The starting design is a 71-residue minibinder against a DUF488 domain-containing protein from an unclassified Candidatus Bathyarchaeota archaeon. Nothing here is measured: all structures and outcomes are computational predictions.

Target sequence: MRQTTVWTVGHSNTSIEKFLALLSEHNIEVLVDIRSFPTSKIEHFKREKMENWLPEHGVEYVWLGKELGGYRRGGYEAHMETDLFREGVEKLLDHAMERRVCVMCMEKNPKYCHRRFLTAYLERRCVEVIHILEKGQVGLMKFKGII

Starting binder: QYFNYDSIRDVFMEMLEALAKNGMSPKLYKKGKKLLEKGNEEAFYILMQDEGEDYMRDFSRKNPNYPFYFQ

In silico complex, binder last:
Amino acid sequence: MRQTTVWTVGHSNTSIEKFLALLSEHNIEVLVDIRSFPTSKIEHFKREKMENWLPEHGVEYVWLGKELGGYRRGGYEAHMETDLFREGVEKLLDHAMERRVCVMCMEKNPKYCHRRFLTAYLERRCVEVIHILEKGQVGLMKFKGII
Amino acid sequence: QYFNYDSIRDVFMEMLEALAKNGMSPKLYKKGKKLLEKGNEEAFYILMQDEGEDYMRDFSRKNPNYPFYFQ
């Protein structure tokens, strides 16, 4: 059986340049935004901005916050029992079967984000999940090694 | 436009009430409630990121099934 892989990332307050570097390190082709409320005090993480700058750098933007977003009356686990959630997972996996897909929410730590529930569901479906954590300071470490 | 199958205002009001029961300051509660009553969900969201983050993290630790606060 073919192994489907889904990456995850939290955007936090990351610069565009650092965020693109995180995606590029894993050759991400599609960013799936799973925020129910896809806005931010960080201007470039507003949906309407991401729809423009991600494609300019060769990454497709897809919003699935309607289906997979975390703001649910009665909690996310109850939402996971709905047809809407299952529809969202099938849309996500349709992308992931053909391209390298990263789901995005705001929070860097998956433990404090609804993506912990989504990724557990995906793993039970035999989907490999890779959390993109903050890229190390590779340039700084190399600089320190020369000094 | 943000899409919302449960009114996002209703979800945010439920979150605000839950945080109030979990020790949120009355001043922050009143400020947040006014914004939601005016229909300003974006300002409410920003307020909670600026002033409510600790309450949201504490609530999420105690109630892992409700990831209202960090999407």

On binder helix 1, I8, V11 and F12 gather around target Y71, and F12 also reaches target F37. Helix 3 lies along the target loop carrying F37 and T39, with salt bridges from binder D50 to target K41 and from binder R57 to target E107. The binder's C-terminal tail runs past target Y76, Y112 and F117. Its last residue, Q71, hydrogen bonds to the backbone of target S36, F37, M106 and E107.

Each variant is made from, and compared with, the best design so far, called the template.

## Variant 1: S7→E, Y45→H, F70→I

Binder S7 has no steady partner, Y45 rests against target F37, T39 and Y71, and binder F70 lies on target E107 and Y112. With the three swaps, predicted affinity rises, and this becomes the template.

Binder E7 now reaches target R72 and R73, hydrogen bonding to the latter's backbone. Binder H45 keeps both aromatic neighbours and adds a hydrogen bond to target Y71, while binder I70 moves to target M106. The new polar contacts may help, but no swap can be credited alone.

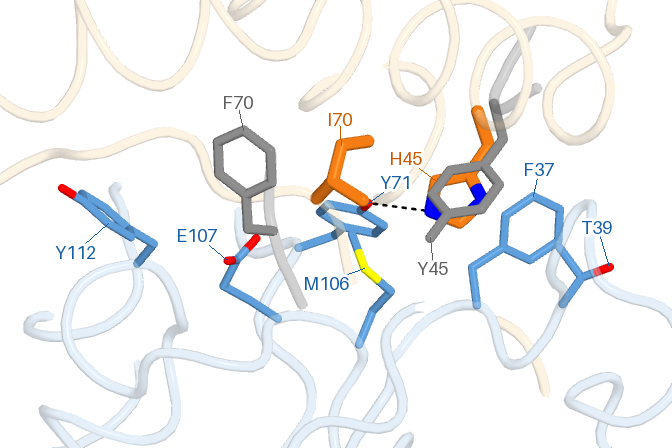
Y45→H and F70→I near target F37, Y71, M106 and Y112, with old side chains gray, new ones orange and target residues blue. In every panel, a dashed line is a polar contact in that particular model; the text follows the consensus of the predictions, so the two can differ.

## Variant 2: Q1→R, F12→Y, N65→I, Y66→R

Binder F12 sits against target F37 and Y71, and binder Y66 against target G74 and G75. The binder's Q1 and N65 only graze target R47 and E77, respectively. Computed binding goes down sharply.

The binder cannot be placed reliably, so there are no new contacts to read. One suspect is the hydroxyl added at position 12, amid aromatic rings.

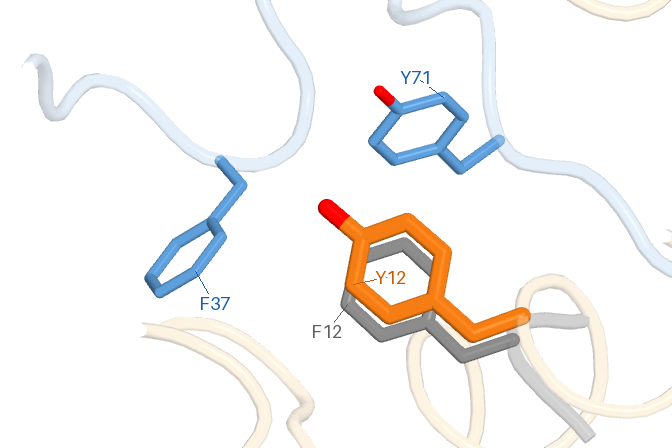
F12→Y beside target F37 and Y71.

## Variant 3: E41→L, Y69→M

Binder E41 leans on target F37. Binder Y69 lies along target Y112, C113 and H114 and hydrogen bonds to target R116 and the K111 backbone. The pair is predicted to be tolerated, and the template stays.

Leucine keeps the contact with target F37, and methionine trades the tyrosine's hydrogen bonds for a seat on target H114 and F117. Those bonds appear replaceable here.

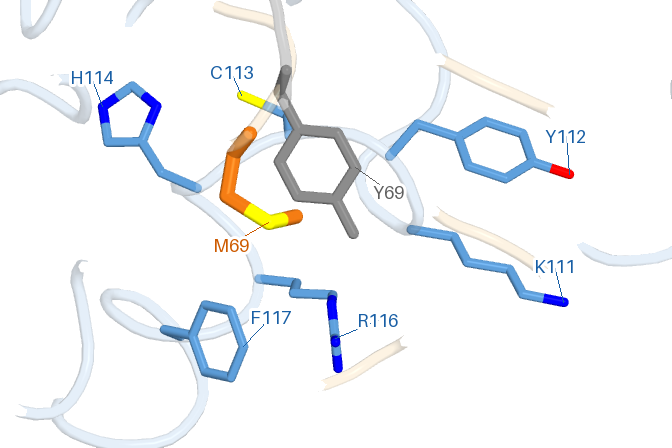
Y69→M with target K111, Y112, H114, R116 and F117.

## Variant 4: F12→Y, E41→F

Both original binder residues touch target F37, and binder F12 also meets target Y71. Predicted affinity falls steeply.

Again no dependable arrangement emerges. Both variants with F12→Y fare this way, suggesting that the site disfavors a polar ring tip, although that swap is never made alone.

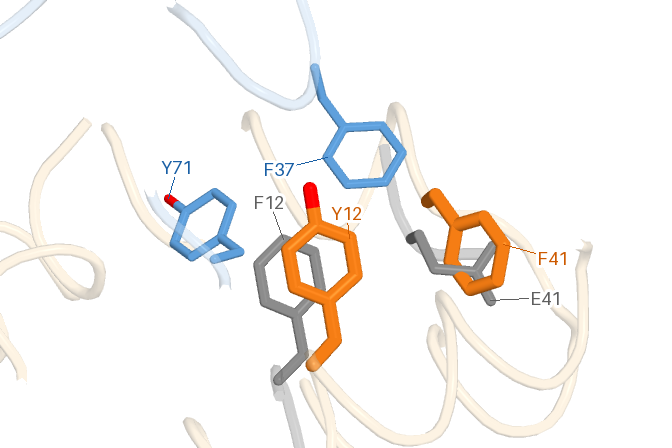
F12→Y and E41→F around target F37 and Y71.

## Variant 5: E53→L, Q71→D

Binder E53 sits near the like charge of target E107. Binder Q71 nestles among target R35, G70, Y71 and H114. Computed binding goes up, and both swaps enter the template.

Binder L53 only brushes target M106 and E107, so any benefit from it probably lies in removing repulsion. Binder D71 keeps the glutamine's contacts, adds a hydrogen bond to target S36 and brings negative charge near target R35. Either swap could account for the gain.

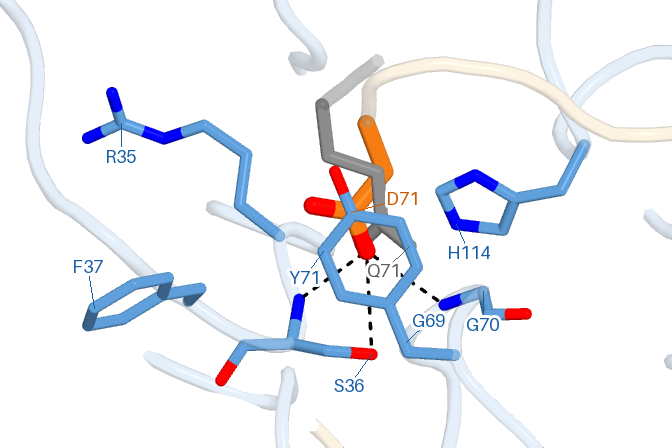
Q71→D among target R35, S36, G70, Y71 and H114.

## Variant 6: Y69→M, D71→Q

Binder Y69 hydrogen bonds to target K111 and R116, and binder D71 to target S36 and G70. Replacing both is predicted to be damaging.

Methionine now hardly reaches the target, glutamine loses the bond to target G70, and binder Y66 leaves target G74 and G75. Since Y69→M is tolerated in variant 3, the cost may come from losing the aspartate or from the two swaps loosening the tail together.

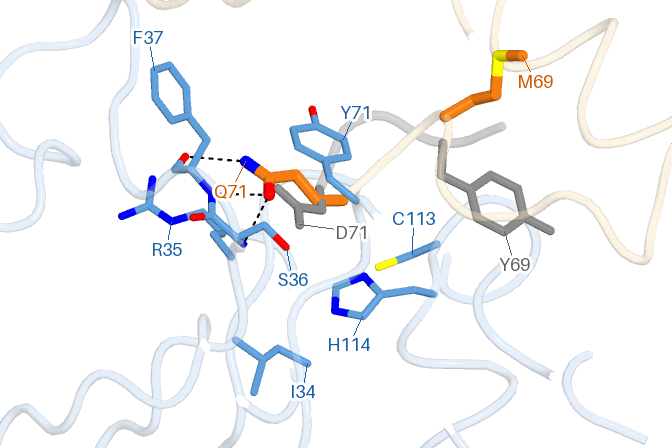
D71→Q and Y69→M near target R35, S36, Y71 and H114.

## Variant 7: D6→L, E42→D

Binder D6 skims target R73, while binder E42 touches target F37 and hydrogen bonds to target T39. Predicted affinity falls.

Binder L6 remains peripheral. Binder D42 keeps target F37 but loses T39, plausibly because aspartate is one carbon too short to make the bond.

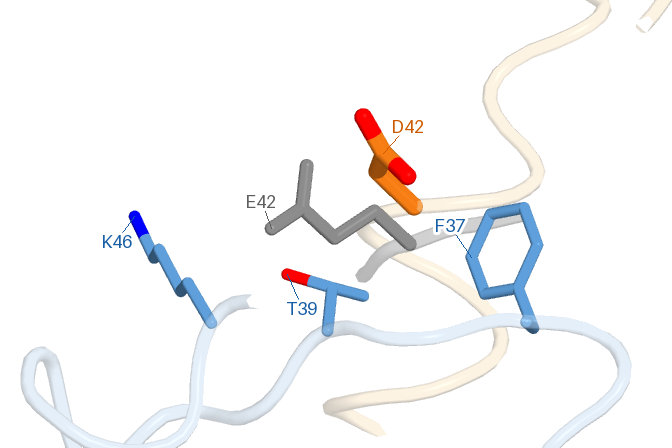
E42→D with target F37, T39 and K46.

## Variant 8: E7→W, D50→A, L53→G, P67→L

Binder E7 lies along target R72 and R73, and binder D50 pairs with target K41. Binder L53 grazes target M106 and E107, and binder P67 touches target F117. The set is predicted to be severely damaging.

Tryptophan turns to target Y71, alanine gives up the salt bridge, glycine makes no lasting contact, and leucine shifts to target G75. Glycine may also weaken helix 3, so several losses could be adding up.

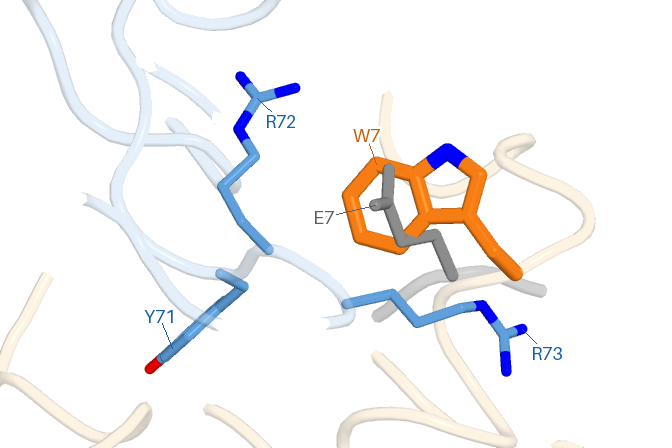
E7→W beside target Y71, R72 and R73.

## Variant 9: F12→R, L53→V

Binder F12 contacts target F37 and Y71, and binder L53 sits at the fringe of target M106 and E107. Computed binding goes down by a wide margin.

Arginine still reaches both rings, but binder I8 loses target F37, and valine only skims target E107. A charge probably suits this aromatic cluster poorly, and valine is a weaker helix former than leucine.

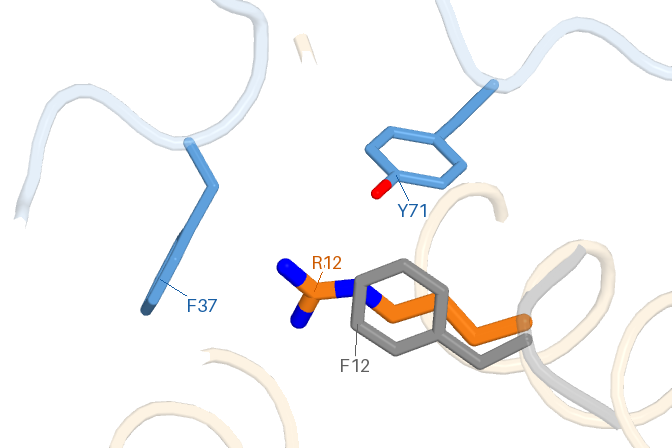
F12→R with target F37 and Y71.

## Variant 10: D10→H, L53→F

Binder D10 forms a salt bridge with target R73, while binder L53 lightly meets target M106 and E107. Here predicted affinity falls a long way.

Histidine stays against target R73 without the charge pairing. Phenylalanine settles on target M106, which binder Q49 leaves, and the tail loses hydrogen bonds to target G74 and K111. The missing bridge and crowding by the larger ring are both plausible causes.

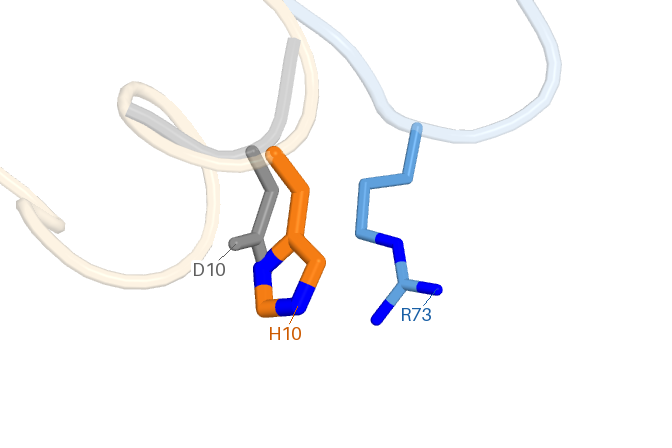
D10→H next to target R73.

## Variant 11: F3→Y, E7→M, Y69→F, D71→E

Binder F3 touches target S36 and W63, and binder E7 target R72 and R73. Binder Y69 bonds to target K111 and R116, and binder D71 to target S36 and G70. Computed binding holds level, and the template is kept.

Binder Y3 meets target F37, P38 and W63, and methionine still lies along both arginines. Binder F69 largely disengages, whereas E71 preserves most of the aspartate's bonds. New contacts, including a hydrogen bond from binder R61 to target Y112, may offset the tail's losses.

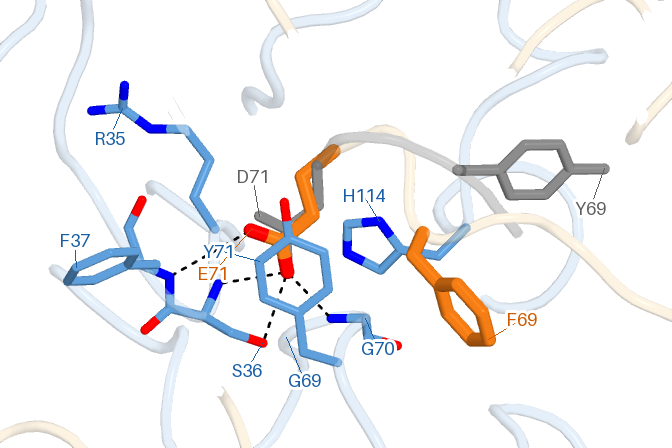
D71→E and Y69→F near target R35, S36, G70, Y71 and H114.

## Variant 12: Y5→L, R57→V, Y69→L

Binder Y5 rests on target F37, binder R57 pairs with target E107, and binder Y69 bonds to target K111 and R116. Together the swaps are predicted to be damaging.

Binder L5 scarcely reaches target F37, valine touches target Y112 but has no salt bridge, and binder L69 lies on target C113, H114 and F117. Other variants lose the tyrosine at 69 without penalty, which points tentatively to position 5 or 57.

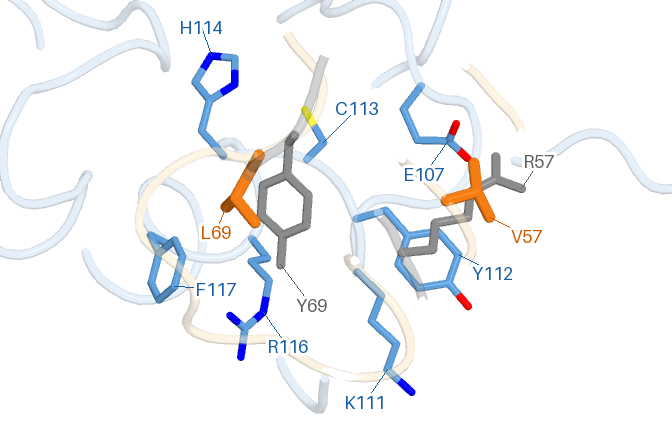
Y69→L and R57→V with target E107, Y112, H114 and F117.

## Variant 13: L53→A, I70→T, D71→G

Binder L53 grazes target M106, binder I70 sits against it, and binder D71 hydrogen bonds to target S36, G70, Y71 and M106. Computed binding goes down heavily.

Alanine has no steady partner, threonine moves to target H114, and glycine keeps only glancing contacts. Removing a side chain that links separate target loops probably unmoors the tail, though the other swaps may contribute.

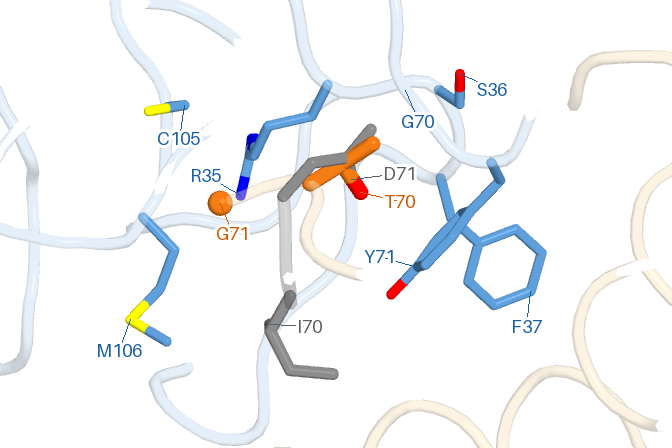
D71→G and I70→T among target R35, S36, Y71 and M106.

## Variant 14: I46→L, S60→V, P67→A, D71→Q

Binder I46 touches target K41, and binder S60 has no regular partner. Binder P67 meets target F117, and binder D71 bonds to target S36 and G70. The combination is predicted to be advantageous and becomes the template.

Leucine moves to target T39 and S40, and valine finds target Y112. Binder A67 fits against target C113, R116 and F117 and forms a backbone hydrogen bond with target H114, perhaps because the tail is freed from proline's ring. Binder Q71 bonds to target S36, M106 and E107. Since D71→Q accompanies a loss in variant 6, the gain more likely comes from the other swaps.

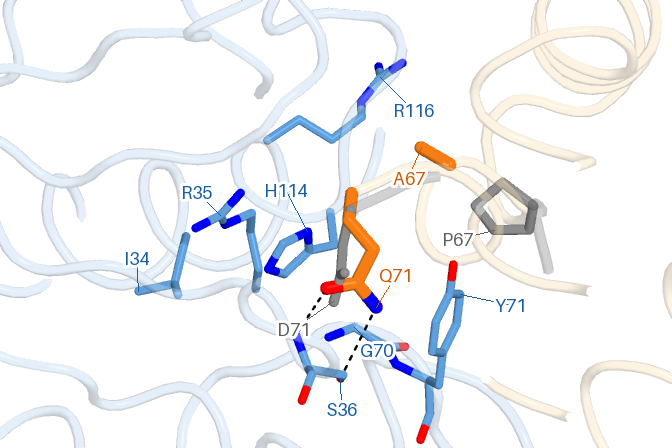
D71→Q and P67→A with target S36, Y71, H114 and R116.

## Variant 15: D10→E, R61→K, N65→K

Binder D10 pairs with target R73, binder R61 leans on target Y112, and binder N65 brushes target E77 and F117. Predicted affinity is essentially unchanged, so the template stands.

Glutamate preserves the salt bridge, and both lysines make only light contact. Charge seems to matter more than length at position 10.

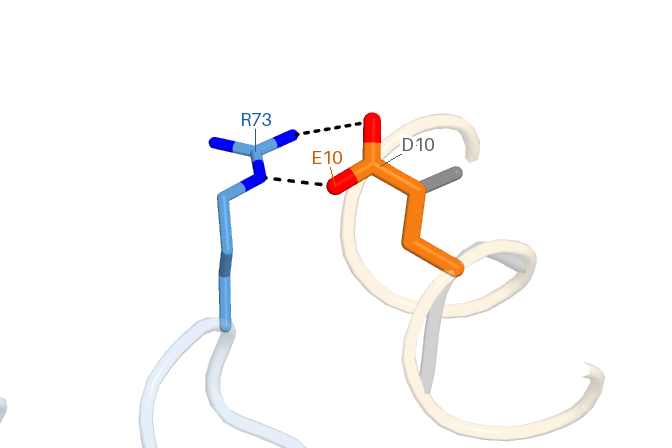
D10→E next to target R73.

## Variant 16: E7→S, V60→I

Binder E7 contacts target R72 and R73, and binder V60 touches target Y112. These swaps are predicted to be tolerated, with no gain to carry forward.

Isoleucine keeps target Y112, while serine gives up nearly all the glutamate's contacts. This suggests that the gain in variant 1 owes more to position 45 or 70.

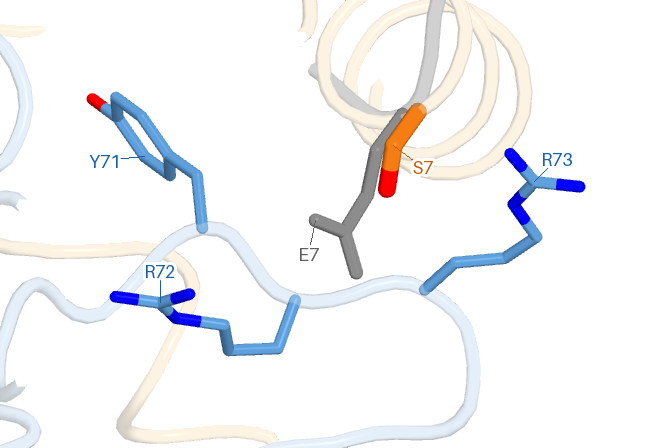
E7→S beside target Y71, R72 and R73.

## Variant 17: D10→E, F68→G

Binder D10 bridges to target R73, and binder F68 covers target G75 and Y76. Computed binding stays about where it is, as does the template.

The salt bridge again survives, and glycine only skims target G70, Y71 and H114. The ring at 68 looks dispensable, although new contacts from binder E14 to target R73 and G74 may compensate.

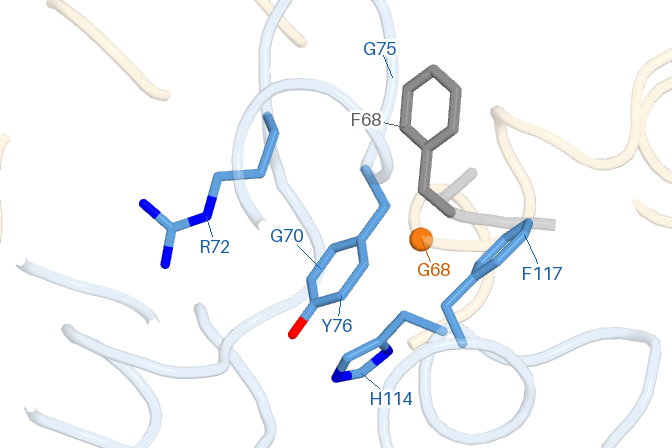
F68→G near target G70, G75, Y76 and H114.

## Variant 18: Y5→P, I8→L, V11→I, F68→L

Binder Y5, I8 and V11 together line target F37, Y71 and R72, while binder F68 lies on target G75 and Y76. With these four replaced, predicted affinity falls.

Binder L8 and I11 keep their predecessors' partners, but P5 and L68 lose steady contact. As glycine is tolerated at 68, proline is a likelier cause: it abandons target F37 and may distort the start of helix 1.

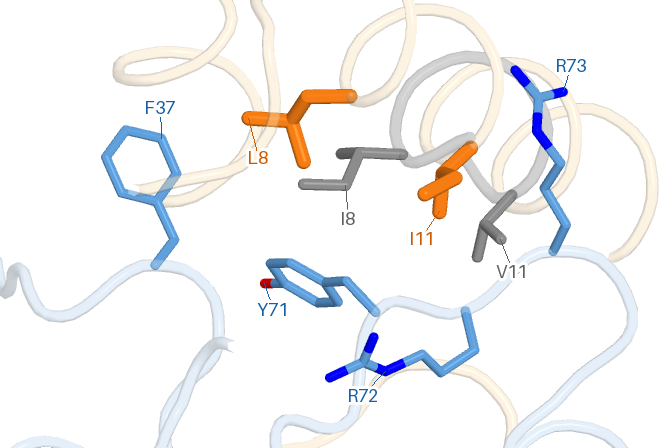
V11→I and I8→L against target F37, Y71, R72 and R73.

## Variant 19: E41→D, V60→S

Binder E41 rests on target F37, and binder V60 on target Y112. Computed binding goes down.

Both replacements only graze those rings, and binder E7 loses target R72 and R73. Each new side chain offers less nonpolar surface to an aromatic partner, which may explain the loss, though their shares cannot be separated.

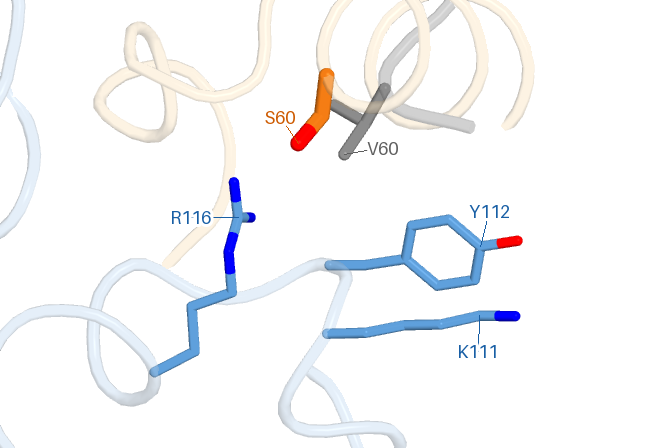
V60→S with target K111, Y112 and R116.

## The resulting design

The best design overall is variant 14, whose modelled interface is confident and whose predicted affinity is far above that of the start. It carries S7→E, Y45→H, I46→L, E53→L, S60→V, P67→A and F70→I, with position 71 back at glutamine.

Final binder: QYFNYDEIRDVFMEMLEALAKNGMSPKLYKKGKKLLEKGNEEAFHLLMQDEGLDYMRDFVRKNPNYAFYIQ

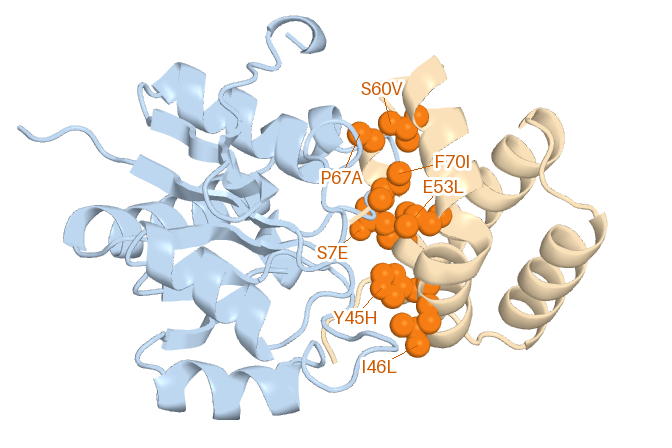
The final complex, with the target pale blue, the binder pale orange and side chains that differ from the start as orange spheres.

## What this target wants

Because every variant combines swaps, preferences at single positions are inferences. The predictions favor a largely nonpolar cradle for target F37 and Y71, built from binder Y5, I8, V11 and F12, with H45 adding a hydrogen bond. Around it they favor complementary charges: an acid at binder position 10 for target R73, binder D50 for target K41, and binder R57 for target E107. Along helix 3, leucine suits positions 46 and 53, and valine or isoleucine at 60 covers target Y112.

In the tail, the predictions favor binder A67 and I70, whose backbones bond to target H114, and glutamine, aspartate or glutamate at 71 to hydrogen bond to target S36. Binder positions 7, 68 and 69 are more forgiving. The changes to avoid are those that accompany predicted losses: a hydroxyl or charge at 12, broken salt bridges, shortened acids at 41 or 42, loss of the ring at 5, smaller or bulkier replacements for leucine at 53, and glycine at 71.